The target is a transcriptional repressor, a protein that turns genes down, from a Porphyromonadaceae bacterium.

Target sequence: MEDPVIIQKLEHREIKPTAMWILVLKTLLKQTYAISVNDLENILDRADRITLFRTLKTFEQHGLVHRIDDGTGVMKYALTREAYHSAPERFHIHFFCTQCEKTYCILNSAIPDFKLPVNFRMDDVSVVMKGICDNCNHQSRQKINASDKSAP

The binder is a nanobody, a single antibody domain that reaches its target mostly through three loops, CDR1 to CDR3.

Starting binder: QVQLQESGGGLVQAGGSLRLSCAASGGTSSIKNMAWFRQAPGKAREFAAGIVVENSLTDYEDSVKGRFTISRDNAKNTMYLQMNSLKPEDTAVYYCAARTEPVNIYFMSVELDWYWGKGTQVTVSS

Co-folded model of the target and the binder:
């Protein structure tokens, strides 16, 4: 069953939907973190890798997804907030978890005010923070607490 | 079936604060997203704030950013909305919403197939 919301979003961006584009968009809609083409290929088992690359590039060109370089050497993709708002945000803030290696898009965080050299103009900025995500931090605390409770 | 119960609404003066609660029951381990929507008199229901259960990522409607804070207590299966610096424009029925199919944080503002609470009235007097 086609999701009318997905069709409406594609038509709003003047993208003619195909079965592949709907499938990829549906898959991205279910992801709570950024994914690579390899991840997408694994989820969509029978999809052609070249077609997946082209679909993601089309989505990027029309502002539906953005590409993330999180420093791992593997490009990841996430849906773009600007696709669904009248005033697009210029800044993308991401968090890379060093334990599970997932990359999250962080909303509603302010980018610090950086001083630039004289006559430098900032047109764009991208921030990648690294650390331990909530899920991994919670699992580590559960292991520590269980070990502590087995004493005495 | 997921069931949602809001509480904490009421009357408050402009500039005041309220904390809304949403207790979830019935299949709560399957909840992937939770959100608060609101409906002002004579207007459509609109997204206010949302949270992804797996990783606690949040999103807010622009008009409430910096004033509202969504949070969740995993042990109690309860979501909260701390509302500060309230304005008369915040007067609405506030609805708790939940999804068992995950949705990307950027699409929580779309009215999809949510399980809905019954709503709680918030009235901000000027």

Residues are numbered straight along each chain, not by an antibody scheme. Structures and outcomes here all come from a prediction model, not from measurement, and real binding may differ.

The modelled site on the target mixes charge and grease. K30, R81 and K102 are positive, E82 and D134 are negative, and L29, L79, Y104 and L107 offer nonpolar surface. The starting binder meets it with CDR2 and CDR3. In CDR2, E54 pairs with the target's K102 and D59 with its R81, while L57 rests on Y104. In CDR3, N104 holds the strip around L29 and Q31, and Y106 and F107 lay their rings over L79 and its neighbours. Each trial below changes the incumbent, the best design so far, and is judged against it.

Trial 1 is the swap D59→L, in CDR2. The predicted verdict is a badly impaired binder, so the incumbent stays. D59 forms a salt bridge with the target's R81 and also touches L107. For L59 the model finds no placement it trusts. Leucine has no charge to offer an arginine, which probably accounts for much of the loss.

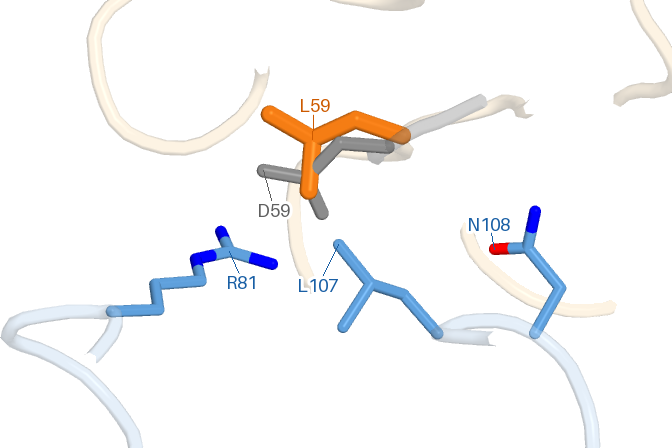
D59→L in close-up, with the old side chain in gray, the new one in orange and the target's R81, L107 and N108 in blue. In every panel, a dashed line is a polar contact in that particular model; the text follows the consensus of the predictions, so the two can differ.

Trial 2 is V103→E, in CDR3. The swap appears detrimental to predicted binding, and it is not kept. V103 only brushes the target's L29 and T32, and E103 has no dependable position in the model. A likely reason is that a charged side chain gives up more than it gains beside a nonpolar residue such as L29.

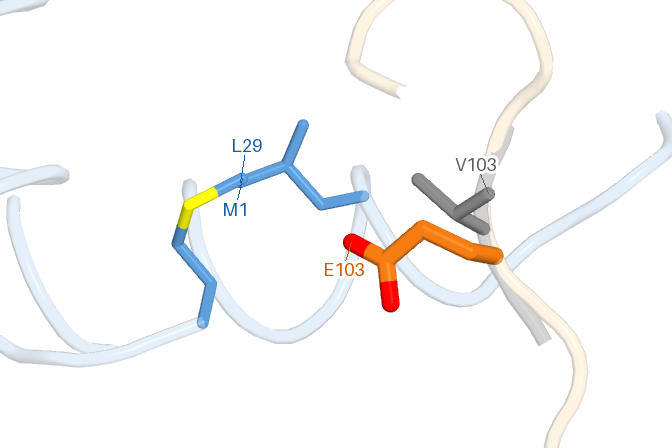
V103→E beside the target's M1 and L29.

Trial 3 is Y106→F, in CDR3. What it does to predicted binding is leave it about as it was, and the incumbent stays. Y106 lies against the target's L79, R81, C105 and L107, and F106 covers the same four. Only the hydroxyl goes, and it had no hydrogen bond to lose, which fits the flat result.

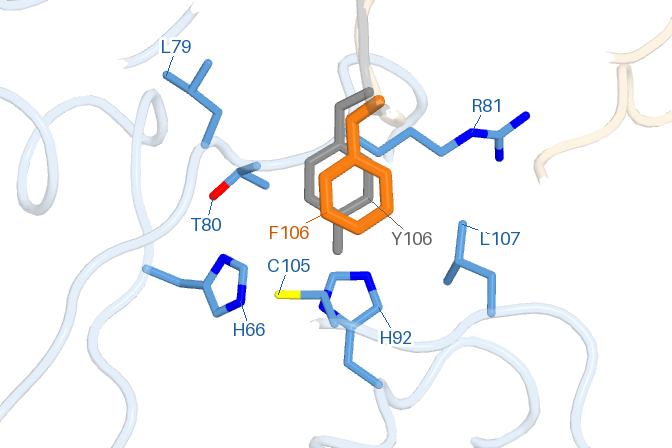
Y106→F over the target's L79, R81, C105 and L107.

Trial 4 is L57→I, in CDR2. The predicted verdict is an equivalent binder, and the swap is not carried forward. Both side chains rest on the ring of the target's Y104. They are equally greasy and the same size, differing only in where they branch, so a similar result is unsurprising.

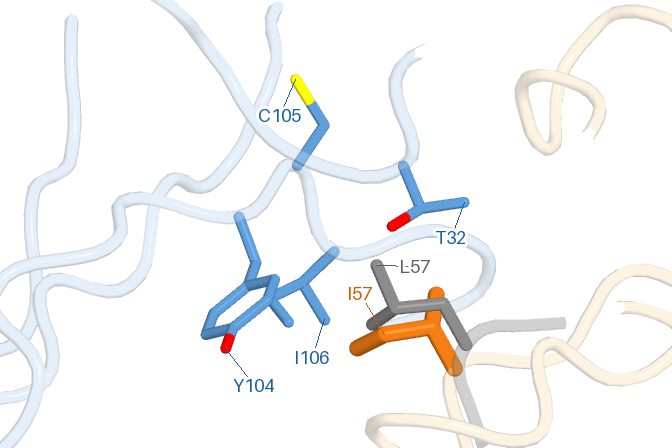
L57→I against the target's Y104, with T32, C105 and I106 nearby.

Trial 5 is V52→I, in CDR2. It appears inconsequential for predicted binding, and V52 remains. Valine and isoleucine both sit on the target's T32, so the extra carbon seems to find little new to touch. Elsewhere, the binder's E101 now pairs with the target's K30, yet the overall prediction hardly moves.

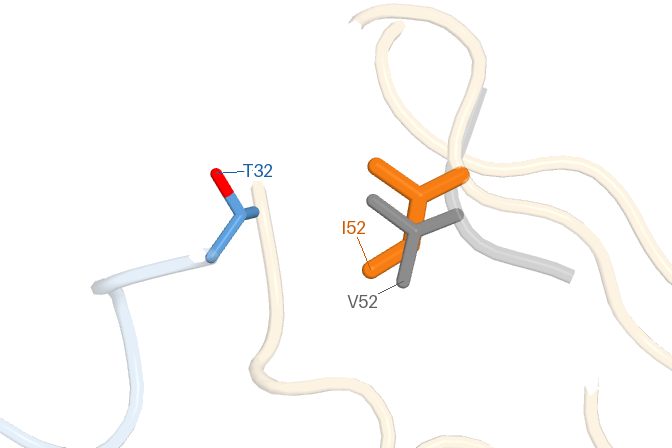
V52→I next to the target's T32.

Trial 6 makes two neighbouring swaps in CDR3, Y106→F and F107→H. Together they are expected to strengthen binding, and the pair becomes the new incumbent. F106 keeps its old contacts, adds T80, and its backbone now hydrogen-bonds with that of the target's E82. F107 had only packed, on L29, L79 and Y84. H107 still packs on L29 and L79, and its side chain also hydrogen-bonds to K9 and to the backbone of T80. E101 gains its salt bridge with K30, while I105 loses touch with L107. Y106→F did little alone in trial 3, so the gain probably needs H107, though whether H107 would suffice by itself is untested.

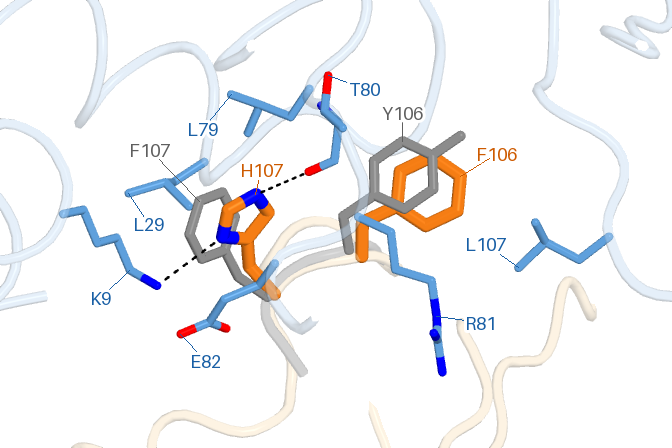
Y106→F and F107→H together, near the target's K9, L29, L79, T80 and E82.

Trial 7 is H107→Y, in CDR3. The predicted verdict is an equivalent binder, and H107 stays. Y107 packs on the target's K9, L29 and L79 but drops the histidine's hydrogen bonds. I105 regains L107, while Y60 and D62 lose their bonds to R81. Histidine and tyrosine are both polar aromatics, which may be why either one serves here.

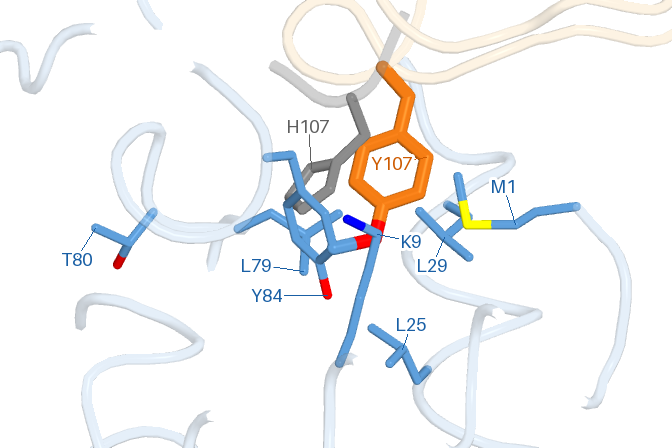
H107→Y near the target's K9, L29, L79 and T80.

Trial 8 is E101→D, in CDR3. It appears strongly detrimental to predicted binding, and the incumbent stands. E101 forms a salt bridge with the target's K30. Aspartate carries the same charge on a shorter side chain, yet the model cannot place D101 with any certainty. Reach, rather than charge alone, may be what matters.

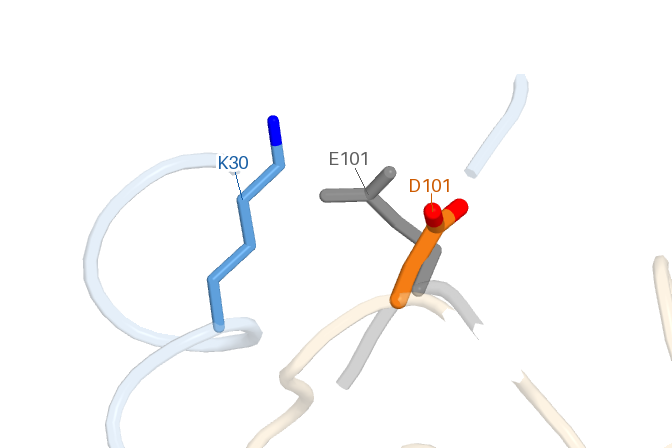
E101→D by the target's K30, with the variant laid onto the incumbent's pose.

Trial 9 is N104→F, in CDR3. Its expected effect is to weaken binding severely, and N104 stays. The asparagine packs on the target's L29 and L79, its backbone bonds with that of L29, and its side chain hydrogen-bonds to the backbone of Q31. F104 has no reliable pose. Phenylalanine is far bulkier and cannot make that side-chain hydrogen bond, so either fault could contribute.

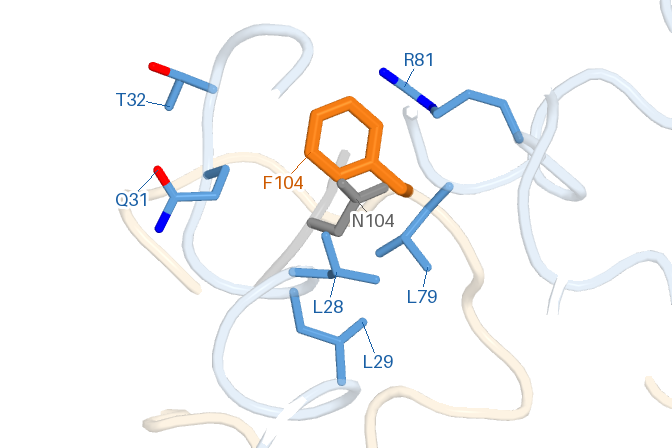
N104→F among the target's L28, L29, Q31 and L79.

Trial 10 combines E54→D in CDR2 with M108→Y in CDR3. The predicted verdict is a badly impaired binder, and neither swap is kept. E54 hydrogen-bonds to the target's T32 and pairs with K102, whereas M108 has no lasting contact with the target. Neither new side chain is placed convincingly. The shorter acid at 54 may struggle to span the same gap, but the two swaps are never separated, so the blame can't be assigned.

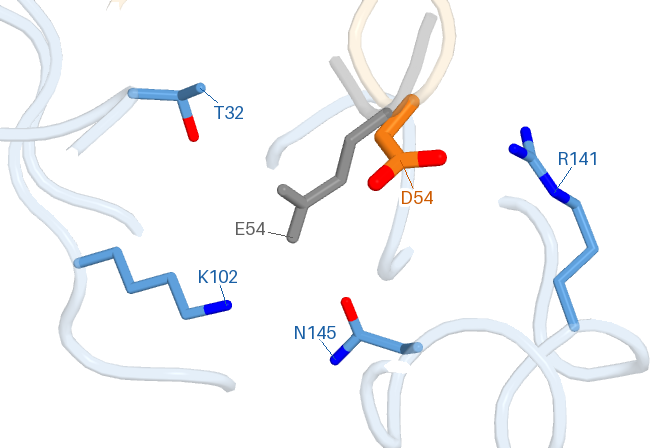
E54→D near the target's T32 and K102, with the variant laid onto the incumbent's pose.

Trial 11 is S29→N, in CDR1. It appears inconsequential for predicted binding, and S29 stays. Neither serine nor asparagine holds a steady contact with the target. H107 picks up a hydrogen bond to E82, with no visible benefit overall. A small polar swap away from the main contacts would be expected to matter little.

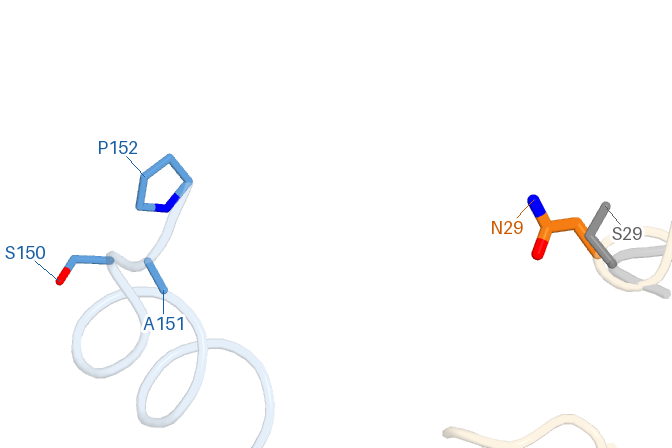
S29→N near the target's tail residues S150, A151 and P152.

Trial 12 pairs G27→Y in CDR1 with E101→W in CDR3. Together they are expected to weaken binding greatly, and the incumbent holds. G27 makes no steady contact, while E101 pairs with the target's K30. The model is unsure where Y27 and W101 go. Tryptophan has no negative charge for that lysine, which probably hurts, though Y27 may share the fault.

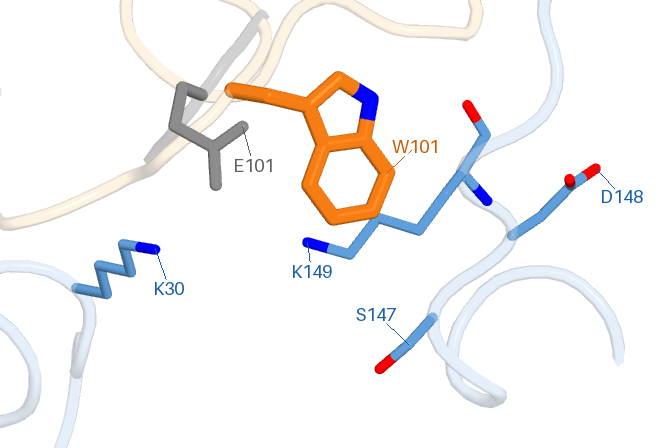
E101→W by the target's K30, with the variant laid onto the incumbent's pose.

Trial 13 is V103→I, in CDR3. The predicted verdict is an improved binder, and I103 joins the incumbent. Valine and isoleucine alike only graze the target's M1, L29 and T32, so the contacts don't really explain the gain. Slightly more greasy surface in a nonpolar spot is a plausible reason, and it agrees with the poor showing of E103.

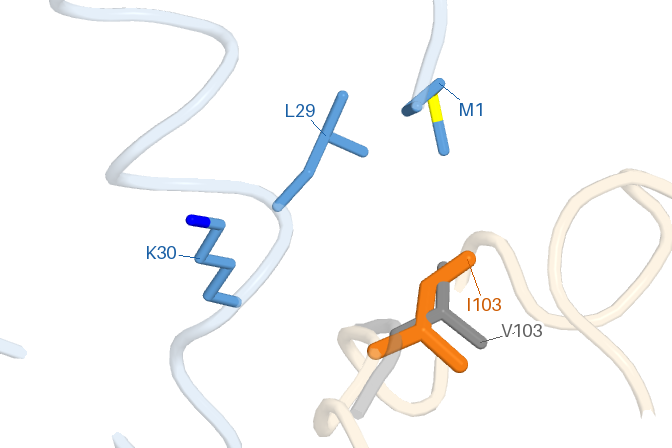
V103→I near the target's M1, L29 and K30.

Trial 14 is F106→G, in CDR3. It appears beneficial to predicted binding, and G106 is carried forward. The ring's packing on the target's L79, T80, R81, C105 and L107 all disappears, and what survives is the backbone hydrogen bond with E82. The binder's D59 now packs on R81. Losing so much contact and still improving is surprising; perhaps the ring was crowding its neighbours.

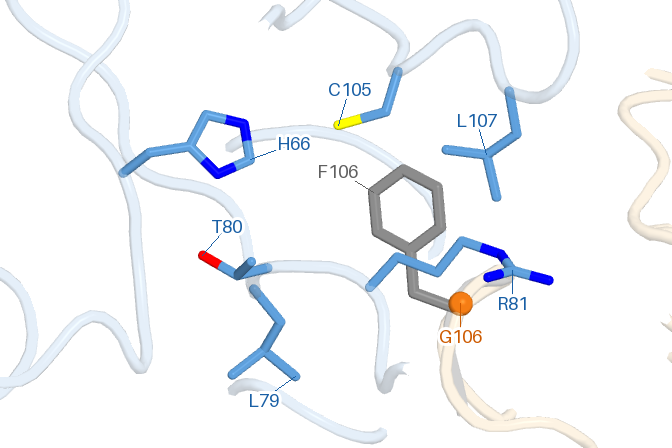
F106→G near the target's L79, R81, C105 and L107.

Trial 15 is G106→W, in CDR3. Its expected effect is to weaken binding, and G106 stays. W106 covers the target's H66, L79, T80, R81, C105 and L107 and keeps the backbone bond with E82. In exchange, D59 loses its packing on R81 and L107, and I105 its hold on L107. This again suggests that bulk at 106 comes at its neighbours' expense.

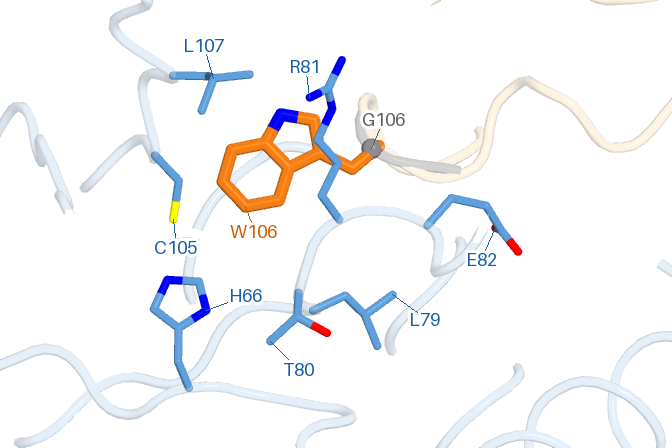
G106→W over the target's H66, L79, R81 and L107.

Trial 16 joins two CDR3 swaps, P102→D and S109→I. The predicted verdict is a badly impaired binder, and both are dropped. P102 skims the target's L29, K30 and T32, and S109 skims E82. Neither replacement settles into a trustworthy position. Such light contacts don't explain so large a loss, and nothing here separates the two swaps.

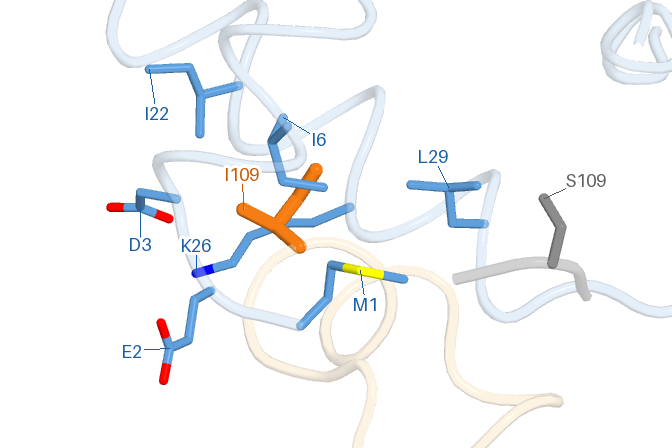
S109→I near the target's M1, E2, I6 and L29, with the variant laid onto the incumbent's pose.

Trial 17 is N55→E, in CDR2. It appears strongly detrimental to predicted binding, and N55 remains. The asparagine packs on the target's Y104, and E55 gets no pose worth trusting. The target's D134 lies close by, bonded to the binder's S56, so an added negative charge may well be repelled.

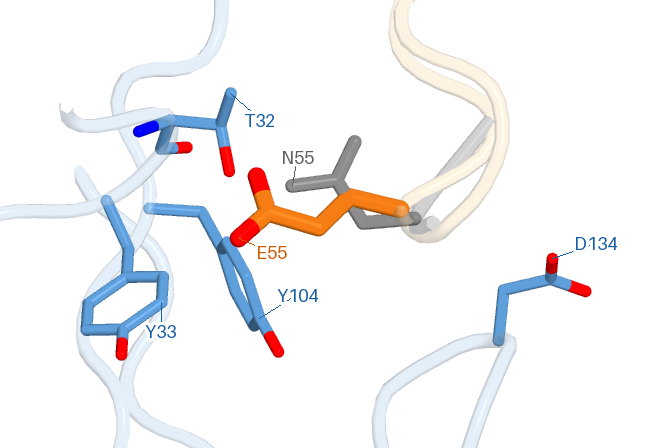
N55→E near the target's T32, Y104 and D134, with the variant laid onto the incumbent's pose.

The last incumbent is the overall best. It carries V103→I, Y106→G and F107→H, and is predicted to be far better than the starting binder.

Final binder: QVQLQESGGGLVQAGGSLRLSCAASGGTSSIKNMAWFRQAPGKAREFAAGIVVENSLTDYEDSVKGRFTISRDNAKNTMYLQMNSLKPEDTAVYYCAARTEPINIGHMSVELDWYWGKGTQVTVSS

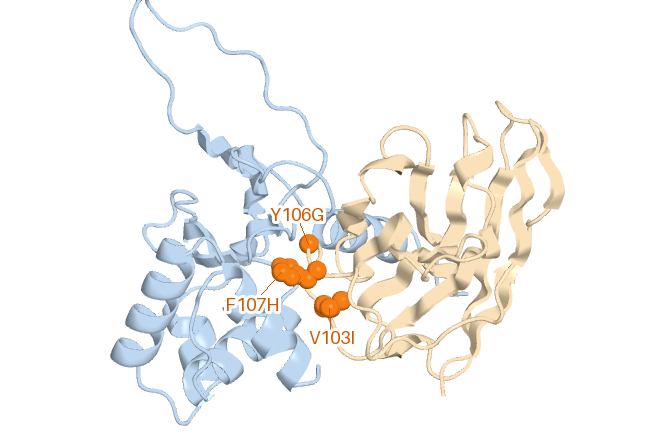
The whole final complex, with the target in pale blue, the binder in pale orange and the changed side chains as orange spheres.

What does this target want from a binder? The predictions favor acids set against its positive residues: D59 for R81, and E101, at glutamate's full length, for K30. E54 faces K102 in the same way, though its one test was tangled with another swap. Position 55 favors a neutral asparagine over glutamate, while 52 and 57 accept either branched or similarly sized greasy side chains. In CDR3, N104 looks worth keeping for its small, polar grip on L29 and Q31. Position 103 favors a greasy side chain, isoleucine over valine, and not a charge. Position 107 suits a polar aromatic, histidine or tyrosine. Position 106 does best with almost nothing: glycine is predicted to beat both phenylalanine and tryptophan, despite touching far less. The broader caution is that more contact does not always mean a better predicted binder.